# Editing a nanobody against the spore protein Tlp

The target is Tlp, a small, acid-soluble spore protein from Geobacillus sp. Its site is a helical surface where many acidic side chains lie beside a small hydrophobic patch.

Target sequence: MAHHRPKPDDRSDNVEKLQDMVQNTIENIEKAEETMQFASPEEREKIAEKNKRREEAIAAMRAEIKDEAAARENGYR

The binder is a nanobody (VHH) of 119 residues, whose binding loops are CDR1, CDR2 and CDR3.

Starting sequence: EVQLVESGGGLVQPGGSLRLSCAASGFTFSFAFMSWVRQAPGKGLEWVSYINAITDTTNYADSVKGRFTISRDNSKNTLYLQMNSLRAEDTASYYCARQYVRRPGYAVWGQGTLVTVSS

Folding the sequences together gives this model.
Amino acid sequence: MAHHRPKPDDRSDNVEKLQDMVQNTIENIEKAEETMQFASPEEREKIAEKNKRREEAIAAMRAEIKDEAAARENGYR
Amino acid sequence: EVQLVESGGGLVQPGGSLRLSCAASGFTFSFAFMSWVRQAPGKGLEWVSYINAITDTTNYADSVKGRFTISRDNSKNTLYLQMNSLRAEDTASYYCARQYVRRPGYAVWGQGTLVTVSS
């Protein structure tokens, strides 16, 4: 989380913020995959480990997006 | 090795249906933005449909809207295109592709599967 994290009073726009964070993280994975083709075996392994952590973060954010979207349909319309 | 492999193409009569499959390997499919793109013989590439990996939101070209349905099964790493009410103008090679999330273009392409709609 490079710049900030959601505050309780930001609930109404949380989905949009999380979607943006997921897209940024996917873009970083894409850039890392491009770099991997020029990396040494040791650097490839480090990049893959970092991408695995990025994928775990995406999975968590995607689950939260689903929860926030469901709350909107039940609470906001 | 990153790979996309399409299947399910063939010869079908106008009004018929086909389901295309695209098996993915070598990347995390569940987070991939995926598209179907087609190329009629002697013509350029035409985008057909995409699915947003985050929201599962789908979008379609006007030429196929209401007839084609994109879907995916993350447990099988497979993208699908259900094609109903096929017309002669749907004759093309159909490609699945992994779409870049924030820039134009596609990171990975499949080999294509040929769909021929003819009586």

Residues are numbered sequentially along each chain, not by an antibody scheme. Every structure and every change in binding described here is a computed prediction, with no measurement behind it. Each design makes one edit to the best design so far, called the reference, and scoring above it means better predicted binding.

## R103→H

The binder's R103, in CDR3, forms a salt bridge with the target's E34. Can histidine take its place?

The design scores below the reference, so R103 stays. The prediction cannot place this variant on the target with confidence. Histidine is shorter than arginine and mostly uncharged at neutral pH, which probably makes it a poorer partner for glutamate.

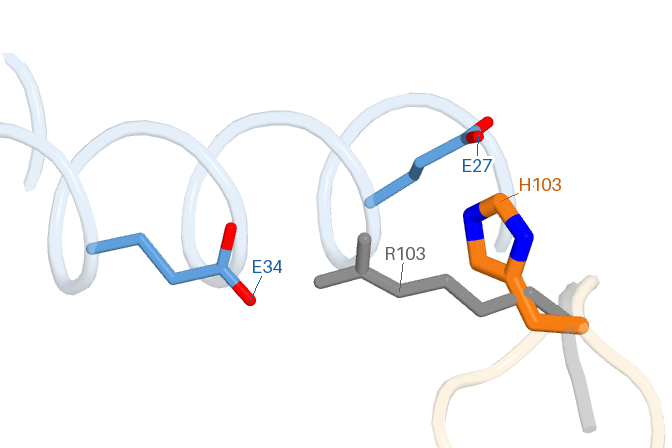
R103→H beside target E27 and E34, with the old side chain in gray, the new one in orange and target residues in blue. Only one of the repeated predictions is pictured each time, with dashes for its possible hydrogen bonds; the text counts only contacts that most of the models share.

## I54→S

In CDR2, I54 rests against the target's V22. What happens when it becomes serine?

Serine scores below isoleucine and is dropped. No reliable binding arrangement emerges, so its contacts are unknown. A small polar side chain would likely leave the hydrophobic V22 poorly covered.

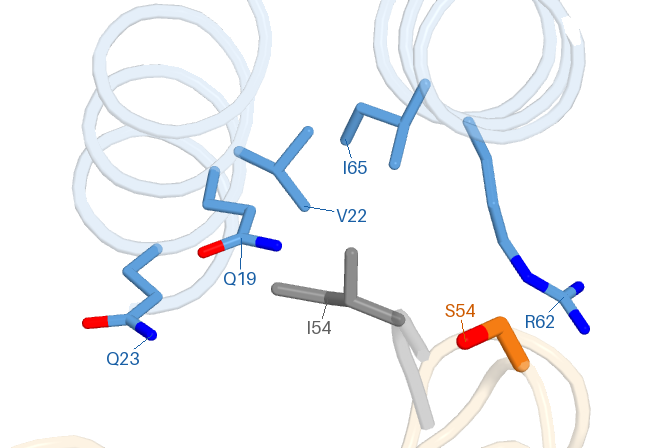
I54→S laid onto the reference pose, with target Q19, V22, Q23, R62 and I65.

## F31→N

F31 of CDR1 lies against target residues E55, I58 and A59. How does asparagine compare with this aromatic ring?

It scores above the reference, and N31 is carried forward. The new side chain touches the target's I26 instead. A compact amide may suit a spot bordered by the target's charged E55 and R62 better than a bulky ring, though the contacts alone do not explain the gain.

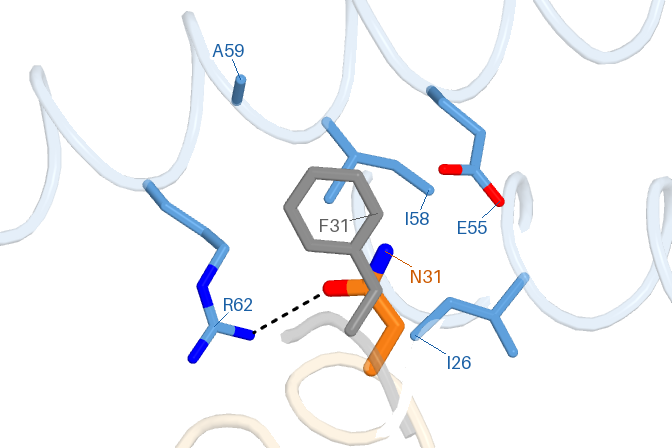
F31→N among target I26, E55, I58, A59 and R62.

## V101→M

V101 of CDR3 sits among the target's Q23, I26, E27 and E30, and its backbone hydrogen-bonds to E30. What does methionine do here?

The edit scores below the reference, and valine remains. The modelled complex is too uncertain to read. Methionine is also hydrophobic, but its flexible chain may be more costly to hold in place against the helix.

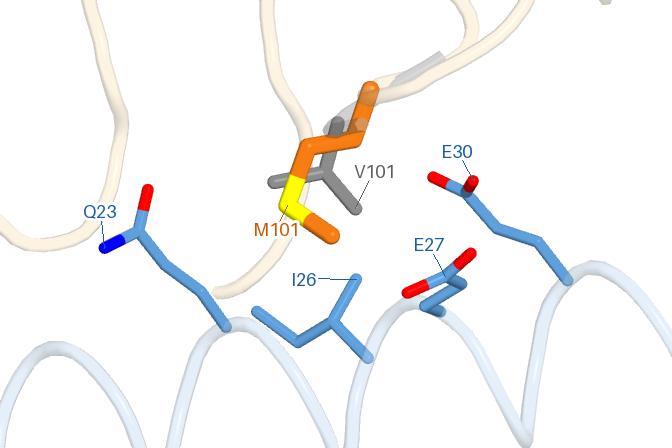
V101→M facing target Q23, I26, E27 and E30.

## T55→I

T55 in CDR2 touches the target's Q19. How does isoleucine, similarly branched but larger and nonpolar, fare?

This design scores below the reference and is set aside. Its position on the target is unsettled. Threonine's smaller size and hydroxyl group plausibly make it the better neighbor for a polar glutamine.

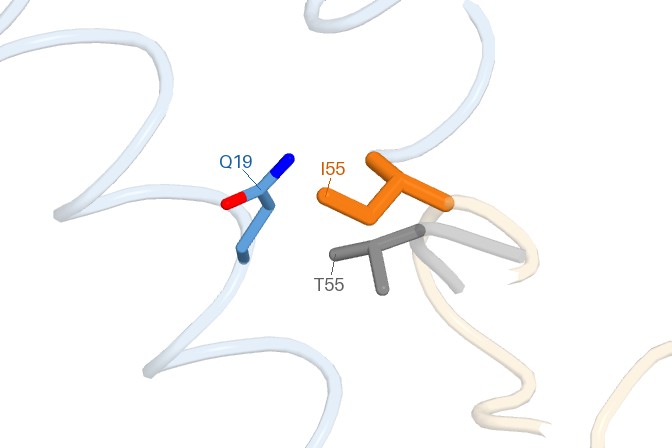
T55→I overlaid on the reference pose next to target Q19.

## Y100→R

Y100 of CDR3 leans on the target's E30 and hydrogen-bonds to E34. What follows from exchanging it for arginine?

Arginine scores above tyrosine, so R100 joins N31 in the reference. It forms a salt bridge with E34, while the binder's R103 gains a salt bridge to target E30 and contact with K31. The binder's R102 gives up its hydrogen bond to the backbone of target D20 and its contact with E27. Added positive charge on this acidic stretch appears to outweigh those losses.

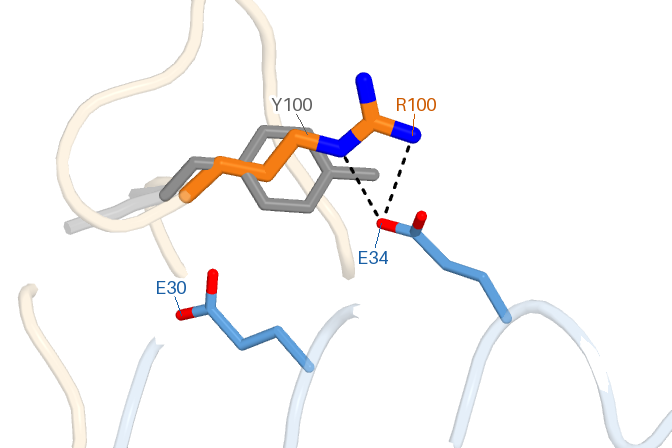
Y100→R with target E30 and E34.

## R103→Q

The binder's R103 now makes salt bridges with target E30 and E34 and lies along K31. Can a neutral glutamine serve there?

The variant scores below the reference, which keeps arginine. Q103 only grazes the target's E27 and K31, and the salt bridges from this position are gone. The binder's R98 picks up a bridge to E30, but that seemingly does not make up for the missing charge.

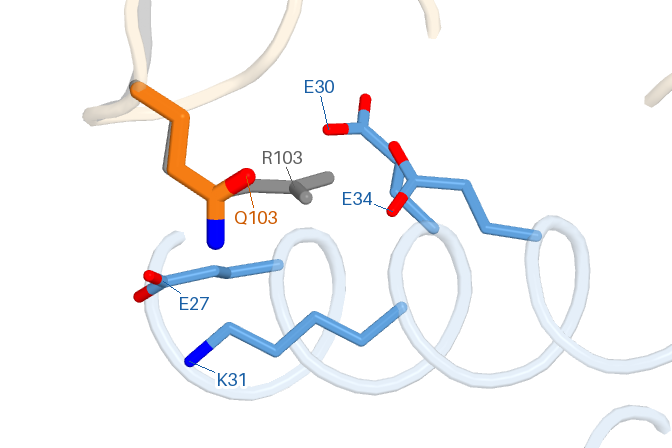
R103→Q near target E27, E30, K31 and E34.

## T55→I, with R100 present

The binder's T55 still contacts target Q19. How does isoleucine do now that CDR3 has changed?

It scores far below the reference, and threonine stays. There is no trustworthy model of how this variant binds. The likely mismatch between a larger nonpolar group and Q19 remains, although the contacts do not show why the penalty is greater.

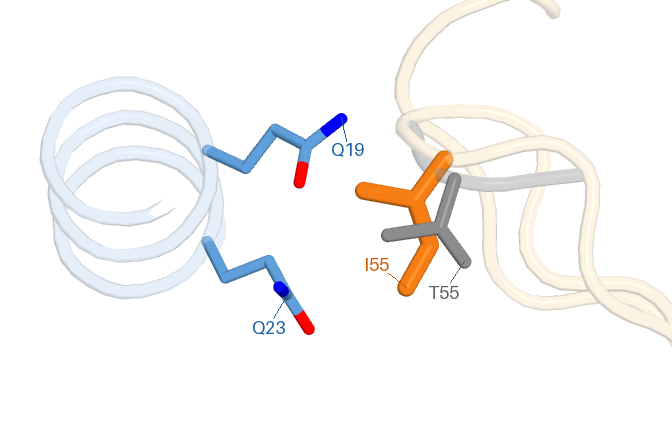
T55→I laid onto the reference pose beside target Q19 and Q23.

## R102→G

R102 in CDR3 forms a salt bridge with the target's D20, hydrogen-bonds to N24 and rests on Q23. What is the effect of glycine?

The design scores far below the reference and is discarded. The prediction finds no dependable placement for it. Glycine has no side chain to make these contacts and can also loosen a loop, so either effect may contribute.

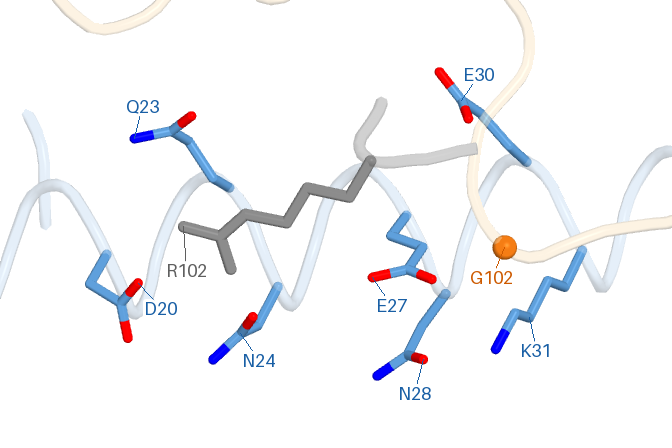
R102→G on the reference pose, with target residues including D20, Q23, N24 and E27.

## R100→S

The binder's R100 pairs with the charge of target E34. How does serine perform in that position?

Serine scores far below arginine, so R100 is retained. The bound arrangement is uncertain, but a short, neutral side chain cannot form the salt bridge. Since tyrosine reaches E34 with a hydrogen bond and arginine scores above tyrosine, both reach and charge probably matter here.

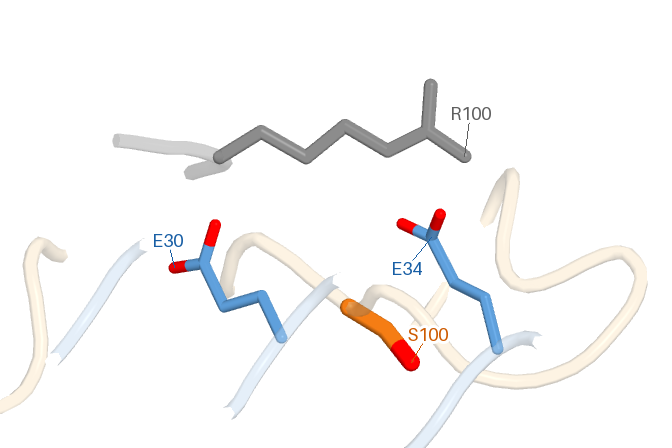
R100→S superimposed on the reference pose near target E30 and E34.

## S30→R

S30 of CDR1 hydrogen-bonds through its backbone to the target's R62. Does arginine at this position change anything?

The design scores about level with the reference, which keeps S30. The backbone bond survives, and the binder's N31 gains a hydrogen bond to target E55, but R30 brings positive charge close to the positive R62. These effects may cancel, or the side chain may matter little where the backbone makes the contact.

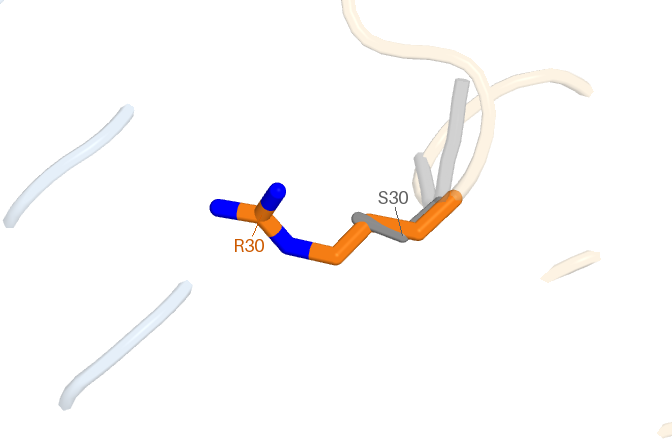
S30→R, with no target residue close enough to be drawn.

## N31→Q

In the reference, the binder's N31 touches target I26 and hydrogen-bonds to R62. What if glutamine extends the same amide by one carbon?

The longer residue scores far below the reference, and asparagine stays. No convincing complex is predicted. The extra length may put the amide out of position for R62, and since phenylalanine also scores below asparagine, this spot seems to favor a short side chain.

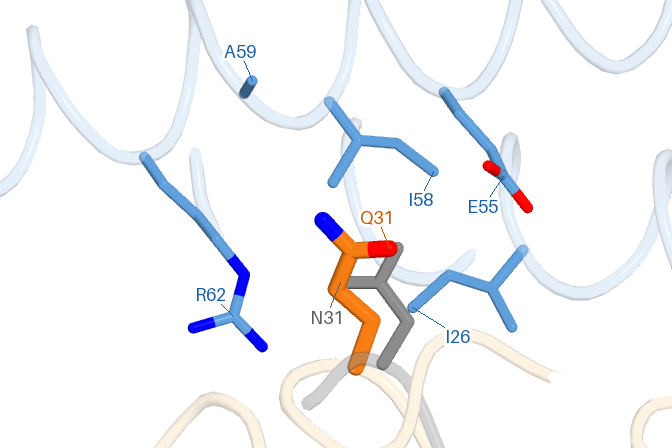
N31→Q laid onto the reference pose among target I26, E55, I58, A59 and R62.

## V101→F

The binder's V101 contacts target Q23, I26, E27 and E30, with its backbone hydrogen-bonded to E30. How does phenylalanine fare there?

It scores above the reference, and F101 is carried forward with N31 and R100. The backbone bond holds and the ring lies on Q23 and E27, though it does not pack against I26 or E30. The binder's R102 also loses contact with Q23. These contacts do not explain the gain, but a flat, rigid ring may sit on the helix better than valine or flexible methionine.

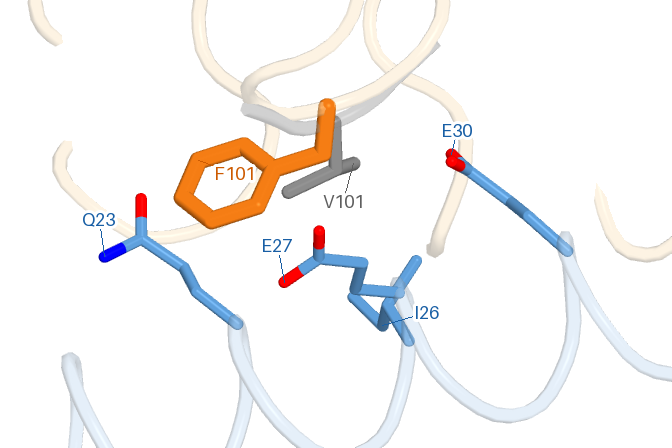
V101→F against target Q23, I26, E27 and E30.

## T55→I, with F101 present

T55 of the binder continues to touch target Q19. What does isoleucine give in this setting?

The design scores far below the reference, so T55 remains. I55 makes only glancing contact with Q19. Elsewhere, the binder's F101 loses contact with target E27, while N31 gains a hydrogen bond to target E55. A loss in each background suggests a local preference for the smaller, polar threonine.

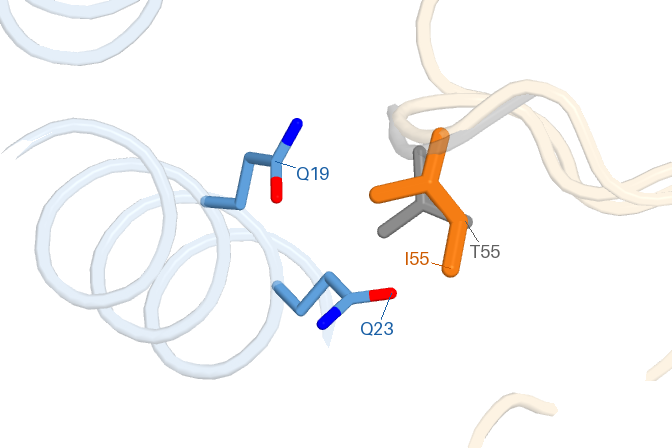
T55→I beside target Q19 and Q23.

## I54→V

The binder's I54 now lies against target Q19, V22, Q23 and I26. What comes of trimming it by one carbon to valine?

Valine scores above isoleucine and enters the reference. It keeps the contacts with Q19, V22 and Q23 but no longer reaches I26. Taken with the serine result, this suggests that the position needs a hydrophobic group and that the slightly smaller one fits more comfortably.

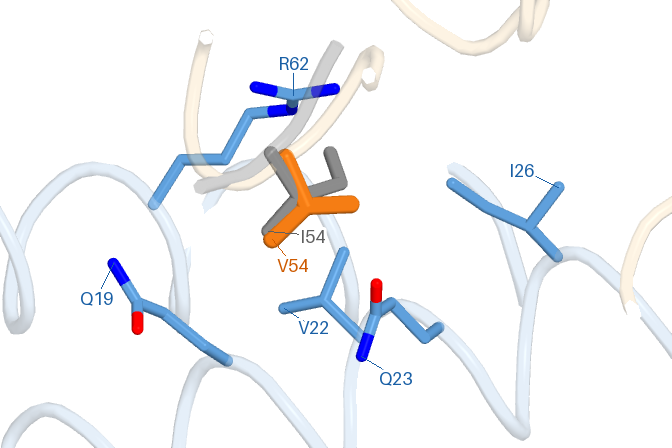
I54→V with target Q19, V22, Q23, I26 and R62.

## R98→Y

R98, near the start of CDR3, forms a salt bridge with the target's E33. Can tyrosine stand in for it?

This edit scores far below the reference and is not kept. Where the variant would sit on the target is unclear. Losing the charge that pairs with E33 is the likeliest cause, though the ring might also disturb the base of the loop.

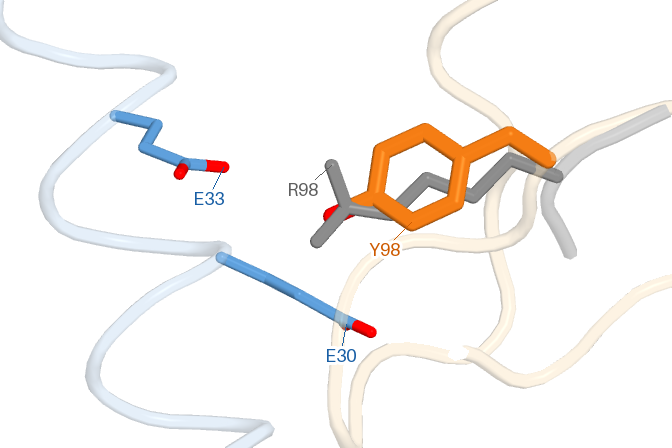
R98→Y overlaid on the reference pose near target E30 and E33.

## The design with F31→N, I54→V, Y100→R and V101→F

The best design overall carries these four edits. It scores far above the starting nanobody, and its interface is predicted with confidence.

Final sequence: EVQLVESGGGLVQPGGSLRLSCAASGFTFSNAFMSWVRQAPGKGLEWVSYINAVTDTTNYADSVKGRFTISRDNSKNTLYLQMNSLRAEDTASYYCARQRFRRPGYAVWGQGTLVTVSS

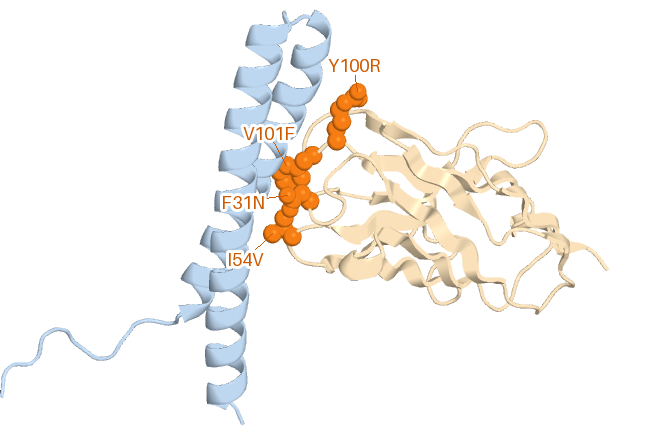
The whole final complex, with the target in pale blue, the binder in pale orange and the side chains that differ from the start as orange spheres.

## What does this target want from a binder?

The predictions favor long, positive side chains in CDR3 facing the acidic helix. The binder's R98 pairs with target E33, R100 with E34, R102 with D20, and R103 with E30 and E34. Among these arginines, position 101 does best with an aromatic ring over target Q23 and E27 and its backbone bonded to E30.

In the other loops, the predictions favor compact residues at the edited positions: a hydrophobic V54 against target V22, a polar T55 beside Q19, and a short amide, N31, that touches I26 and I58 and hydrogen-bonds to R62. The binder's position 30 meets R62 through its backbone and accepts serine or arginine. Its T28, F33, N52 and A53 also contact the target, but no edit tests them.

The changes to avoid, going by these predictions, are replacing any of those CDR3 arginines with a neutral residue, or using a larger side chain at 31, serine at 54, isoleucine at 55 or methionine at 101.